Side-chain preferences of a nanobody against a nucleotidyl transferase domain

The target was a polymerase nucleotidyl transferase domain-containing protein.

Target sequence: MAGIKIAEPTLQEIVRQLLTAGRPDKIILFGSTARGQSTIESDYDLLVVENTEQPRHLRAAPYRRALKNLGHPKDILVWTMREITEWQNVPNAFITTALREGRTLYER

Starting nanobody, numbered sequentially rather than by an antibody scheme: ELQLVESGGGLVQAGGSLTVSCAASGFTFSGYSMGWSRQAPGKERELVAYITAHGYPSTEDTVKGRFTISRDNAKNTLYLQMNSLKPEDTAMYYCAREDEYTGYFDYWGQGTQVTVSG

Computed backbone of the complex, before any changes:
């Protein structure tokens, strides 16, 4: 991933904090930073895969709070494996692109 | 002053399409995740679509494949494209802003009415 502005020790700490804040099965770095298109801002997006009964829009806030002091995650998406499977066949679904172009930072 | 102003609602026949818009002002629109909720007569308000600050959309199962949420951060505008409309989509549609700290929506607009006949 040429052009990534996030150091490996920082990525390791991000994973550690997310694992403390919730129960991820998988954590994927994606977005412009994952594609090597980052700006001077540390714009990165995280896909967290976990099994949860919470509505999708409520899942990310604990993770955002956990990472508040570690840098600059722009978006955190928290999806279940079932949702990923159901949505990967929707035309132009970003989730398929995120899985294909993203970098897995953690997998249980 | 924070404002979310919906527009574009109206009467449409079943099977038709409609786009509703939400103009945002008074905050840094590009920094917030946004949603569209709806409320039909006699029912609770339900979220139908959600989009993150960077523009990653999702929709609820009841509208999956028919509704598309999008945003234009340069214009501070949120959109909902509704296709293959059904009478059960009749509702007041509300634009909402997520509070990133809690994950709940903390501001709503006045709503725009969508009525699907036939």
């Amino acid at each position: 991933m040429a052009g990534i502005k996030i150091a490996e020790p920082t990525l390791q700490e991000i994973v550690r904090q997310l694992l403390t804040a919730g129960r991820p099965d998988k954590i994927i770095l994606f977005g412009s930073t994952a594609r090597g298109q980052s700006t001077i801002e540390s714009d990165y997006d995280l896909l967290v895969v976990e099994n949860t009964e919470q509505p999708r829009h409520l899942r990310a806030a604990p993770y955002r709070r956990a990472l508040k002091n570690l840098g600059h995650p722009k978006d955190i998406l928290v999806w279940t494996m079932r949702e990923i499977t159901e949505w990967q066949n929707v035309p132009n679904a970003f989730i398929t692109t995120a899985l294909r172009e993203g970098r897995t930072l953690y997998e249980r | 002053e924070l404002q979310l102003v919906e527009s574009g609602g109206g009467l449409v026949q079943a099977g038709g399409s409609l786009t509703v818009s939400c103009a945002a002002s008074g905050f840094t629109f590009s920094g917030y995740s946004m949603g569209w909720s709806r409320q039909a007569p006699g029912k609770e308000r339900e979220l139908v679509a959600y989009i993150t600050a960077h523009g990653y959309p999702s929709t609820e199962d009841t509208v999956k494949g028919r509704f598309t949420i999008s945003r234009d951060n340069a214009k501070n505008t949120l959109y909902l494209q509704m296709n293959s409309l059904k009478p059960e989509d009749t509702a007041m549609y509300y634009c909402a802003r997520e509070d990133e700290y809690t994950g709940y929506f903390d501001y709503w607009g006045q709503g725009t009415q969508v009525t699907v006949s036939g």

All structures and outcomes here are computed predictions, untested by experiment.

For the mutant carrying P57L, D99S and Y101F, predicted association was strongly disfavored relative to the start, which remained the working design. P57 in CDR2 had made no steady contact. In CDR3, D99 had grazed target R64, while Y101 had packed against target R65 and shared a backbone hydrogen bond with it. The mutant could not be placed reliably, and no one mutation could be blamed.

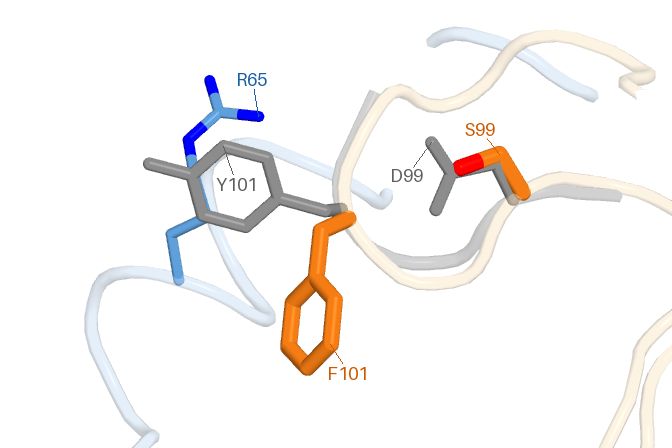
Y101F and D99S overlaid on the earlier pose near target R65, with old side chains gray, new ones orange and target residues blue. Only one of the repeated predictions is pictured each time, with dashes for its possible hydrogen bonds; the text goes by what most predictions agree on, which may be fewer bonds.

Mutant A53N had diminished predicted binding and no dependable pose. This CDR2 alanine had formed a backbone hydrogen bond with target D75, a close approach that the larger, polar asparagine may have disturbed.

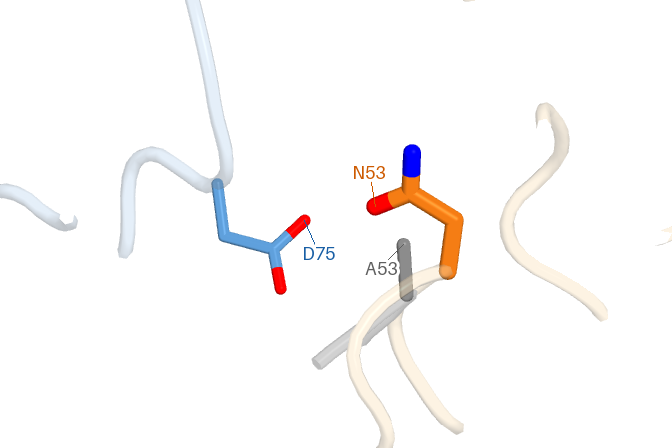
A53N beside target D75.

Against the target, G103I with F105Y made for a much worse predicted binder. In CDR3, G103 had brushed the target's helical residues H57, L58, A61 and R64, and F105 had rested on H57. The new pose was uncertain. A branched side chain may not have fitted so near the helix, although the added hydroxyl at 105 could also have mattered.

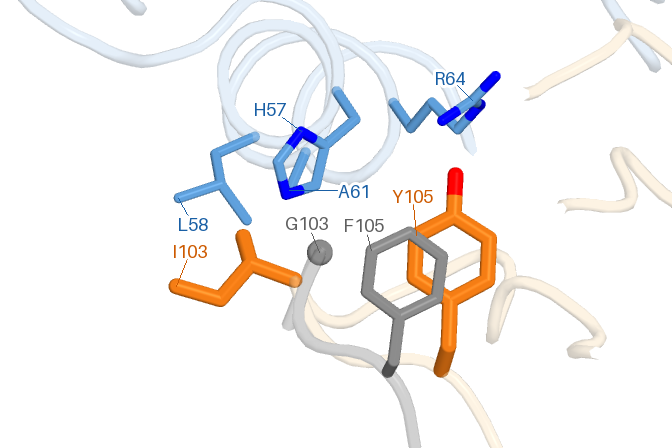
G103I and F105Y with target H57, L58, A61 and R64.

Modelled binding of the H54Y, T102L mutant showed a large loss relative to the working design. H54 in CDR2 had hydrogen-bonded to target D45, packed against K74 and D75, and made a backbone hydrogen bond with D75. T102 in CDR3 had only skimmed target A61 and R65. No clear pose emerged, perhaps because tyrosine could not reproduce histidine's bonding geometry, though its effect was not isolated.

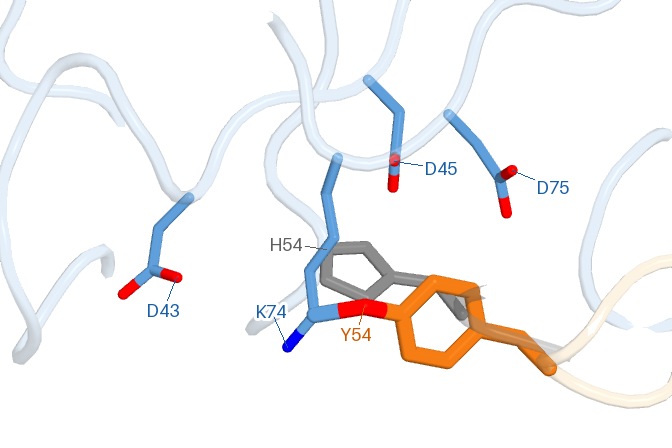
H54Y among target D43, D45, K74 and D75.

With E100T, Y101W and G103Y, predicted affinity fell sharply. E100 and Y101 had held target R64 and R65, respectively, through packing and backbone hydrogen bonds. Two enlarged side chains may have crowded CDR3 against the helix, but the complex was too uncertain to show this.

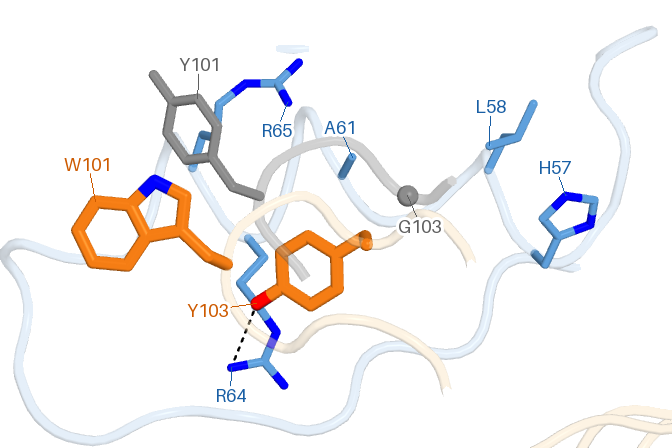
G103Y and Y101W with target H57, L58, A61, R64 and R65.

For the binder carrying Y50A, Y101F and G103I, computed association was heavily disfavored and the pose unresolved. The mutations removed the CDR2 ring that had leaned on target H57, deleted a hydroxyl from the residue facing target R65, and again added bulk at 103. Any of these could have contributed.

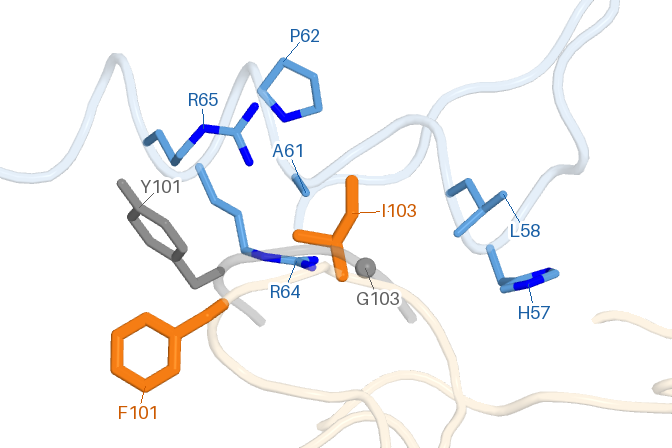
G103I and Y101F overlaid on the earlier pose near target H57, L58, A61, P62, R64 and R65.

Mutant E100M showed enhanced predicted binding and became the working design. Methionine kept the packing against target R64, though not the backbone hydrogen bond. Elsewhere, binder A53 gained packing on target K74, binder S58 a hydrogen bond to target R56, and binder Y101 packing on target R64. The glutamate had formed no salt bridge with R64, so a flexible nonpolar chain may have better suited the arginine's hydrocarbon stem.

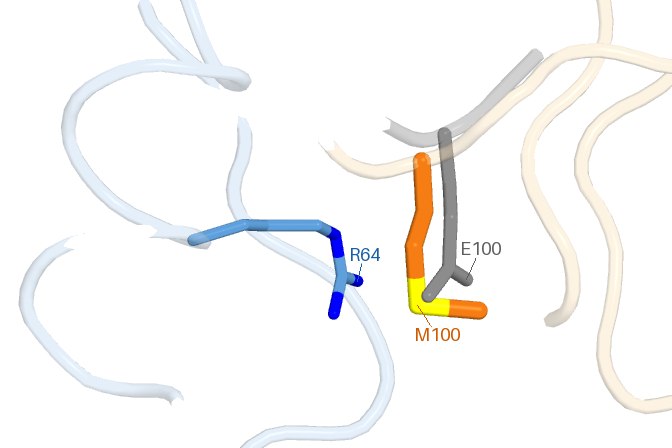
E100M beside target R64.

T102V with G103L made for a far worse predicted binder than the E100M design. Both original residues had lightly touched the target helix around L58 and A61, and the mutant had no reliable placement. Losing glycine was again a plausible cause, though not separable from the neighboring mutation.

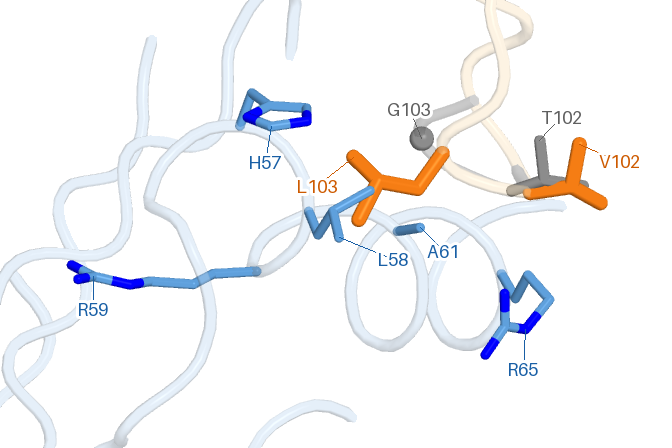
G103L and T102V overlaid on the earlier pose near target H57, L58, R59, A61 and R65.

When P57L was examined alone, the result was a loss of predicted binding. In the working design, this proline packed against target F94, whereas leucine held no steady contact. The rigid ring may also have helped to shape CDR2.

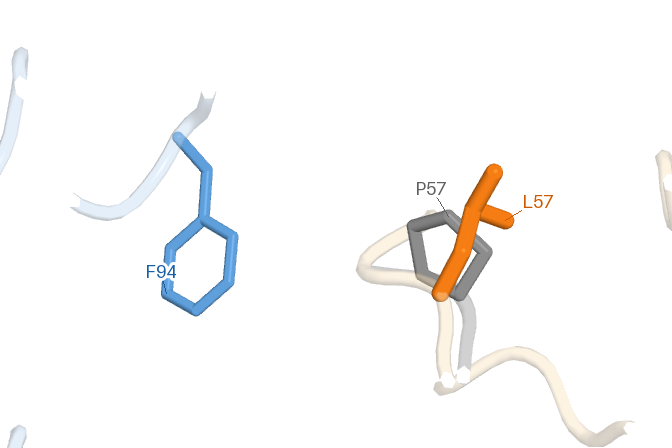
P57L near target F94.

With S30N and D99N, predicted affinity improved, and both mutations were carried forward. In CDR1, position 30 exchanged a backbone hydrogen bond with target K74 for a glancing contact, while position 99 had no steady contact before or after. These contacts did not explain the gain.

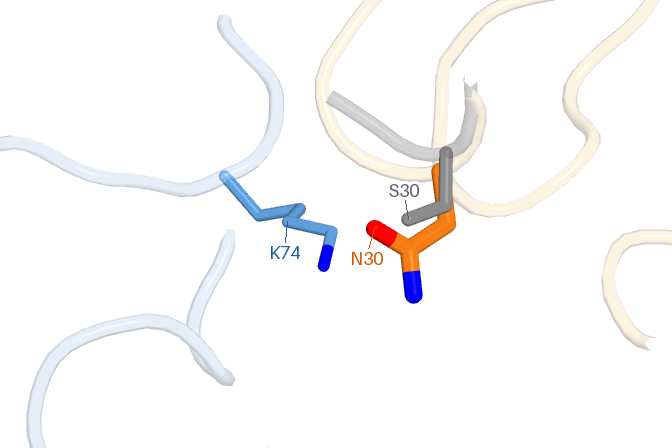
S30N near target K74.

For the mutant carrying Y56D and Y104N, predicted association was strongly disfavored, with no credible pose. Y56 in CDR2 had packed against target F30, D45, D75, L77 and F94 and hydrogen-bonded to D45, while Y104 in CDR3 had covered target L58. Both rings were lost, and aspartate probably added repulsion from the two target carboxylates.

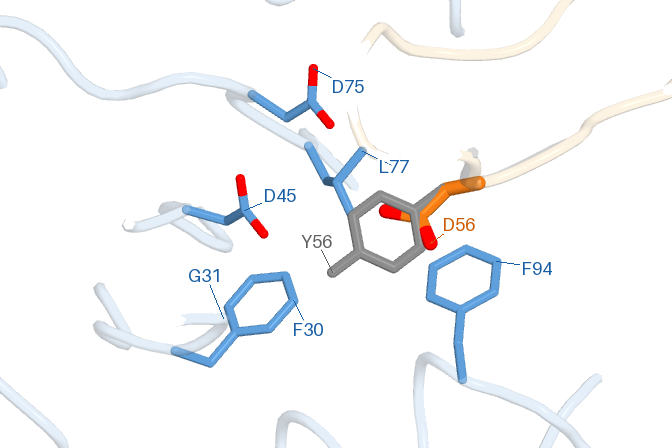
Y56D overlaid on the earlier pose among target F30, G31, D45, D75, L77 and F94.

Mutant A53P had greatly diminished predicted binding and could not be positioned with confidence. Alanine had packed against target K74 and kept its backbone hydrogen bond with D75. Proline lacks an amide hydrogen and restricts the backbone, either of which may have been costly in this sequence.

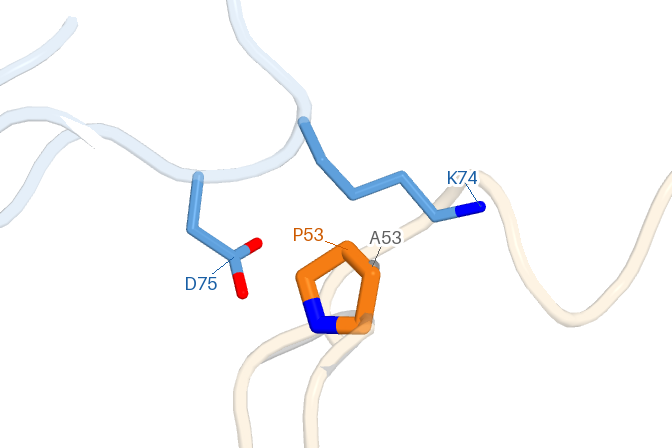
A53P overlaid on the earlier pose beside target K74 and D75.

S58Y made for a much worse predicted binder. The CDR2 serine's hydrogen bond to target R56 gave way to packing of tyrosine against the same arginine. A short polar link apparently served better here than a large ring.

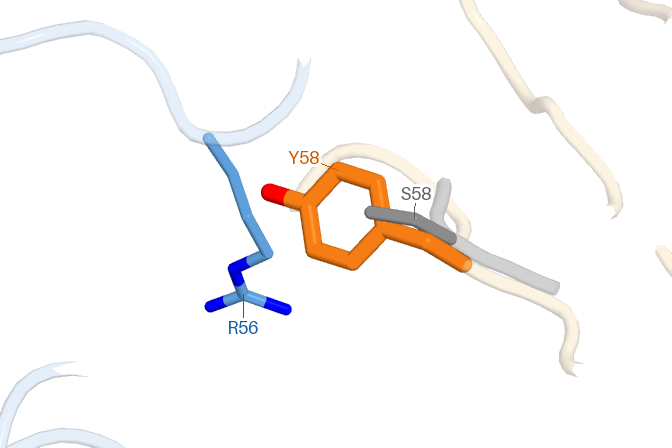
S58Y beside target R56.

Computed binding of the H54N mutant showed a large loss, and its pose was indeterminate. In the working design, H54 hydrogen-bonded to target R35, D43 and D45, packed against these and K74, and retained its backbone bond with D75. Asparagine is also polar, but presumably lacked the reach and ring surface to sustain that network.

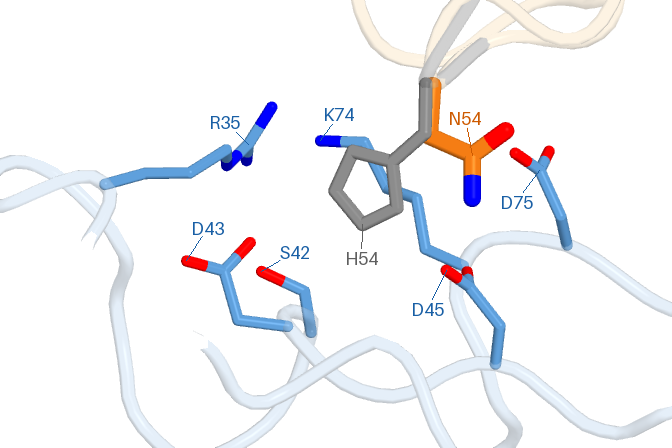
H54N overlaid on the earlier pose among target R35, S42, D43, D45, K74 and D75.

With T52R, M100W and G103W, predicted affinity dropped steeply, leaving no trustworthy pose. T52 in CDR2 had packed against and hydrogen-bonded to target D75, and M100 had lain against target R64. Although arginine could in principle pair with D75, all three mutations added bulk, making crowding a likely explanation.

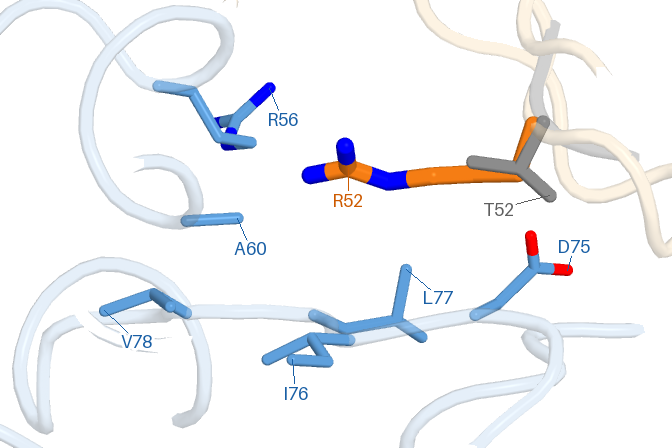
T52R overlaid on the earlier pose near target R56, A60, D75, I76, L77 and V78.

For the binder carrying Y50N, A53P and Y101D, predicted association was favored over the working design, and all three mutations were kept. N50 only grazed target H57, where tyrosine had packed. P53 rested against target D75, replacing alanine's backbone bond and K74 contact. D101 lost tyrosine's packing on target R64, R65 and K68 but kept the backbone bond with R65. Elsewhere, binder H54 gained packing on target D75, framework K64 packed against target W87, and binder E98 regained a salt bridge with target R64. Aspartate may have complemented the basic helix, but no single mutation could be credited. Since A53P alone had been very unfavorable, its effect appeared to depend on the accompanying mutations.

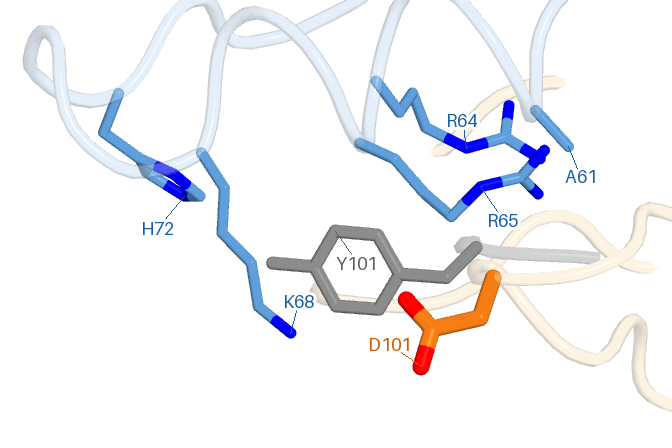
Y101D with target A61, R64, R65, K68 and H72.

Mutant Y56F showed diminished predicted binding and was not kept. Phenylalanine preserved the packing against target F30, D45, D75, L77 and F94 but lost the hydrogen bond to D45, and binder T52 lost its packing on target L77. The hydroxyl thus appeared to contribute beyond what the ring supplied.

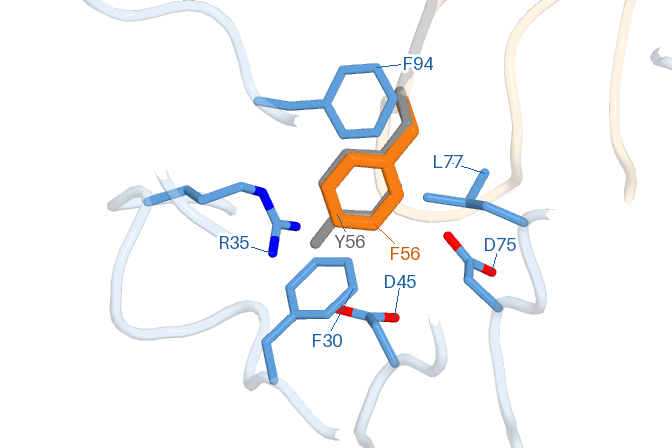
Y56F among target F30, R35, D45, D75, L77 and F94.

The best design combined S30N, Y50N, A53P, D99N, E100M and Y101D. It was predicted to be far better than the start, with moderate confidence in its modelled interface.

Final sequence: ELQLVESGGGLVQAGGSLTVSCAASGFTFNGYSMGWSRQAPGKERELVANITPHGYPSTEDTVKGRFTISRDNAKNTLYLQMNSLKPEDTAMYYCARENMDTGYFDYWGQGTQVTVSG

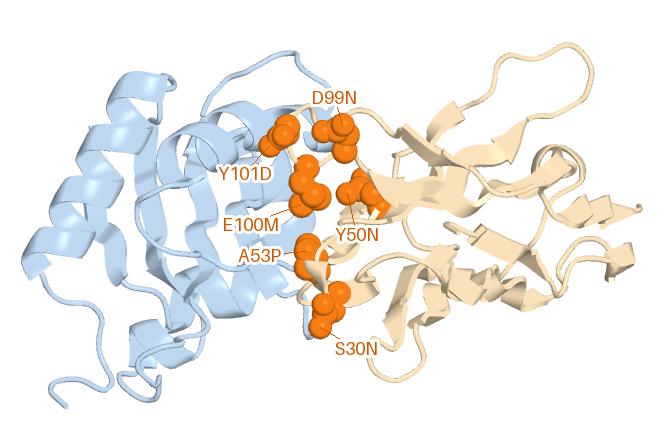
The final complex, with the target pale blue, the binder pale orange and side chains that differ from the start as orange spheres.

The predictions favored a binder whose CDR2 met the target's acidic and hydrophobic patch with both packing and hydrogen bonds. Single mutations supported histidine at 54 and tyrosine at 56, both bonded to target D45, along with proline at 57 and a small hydrogen-bonding serine at 58 facing target R56. Threonine at 52 engaged target D75. Along the helix, the favored CDR3 offered glutamate at 98 and a flexible nonpolar methionine at 100 to target R64, and aspartate at 101 to target R65. Binder Y104 covered target L58, while F105 and framework L47 covered target H57.

The predictions disfavored asparagine at binder position 53, and accepted proline there only alongside Y50N and Y101D. They also argued against bulk at 58 and for keeping glycine at 103: every mutant that enlarged 103 fared far worse, although each carried other mutations as well.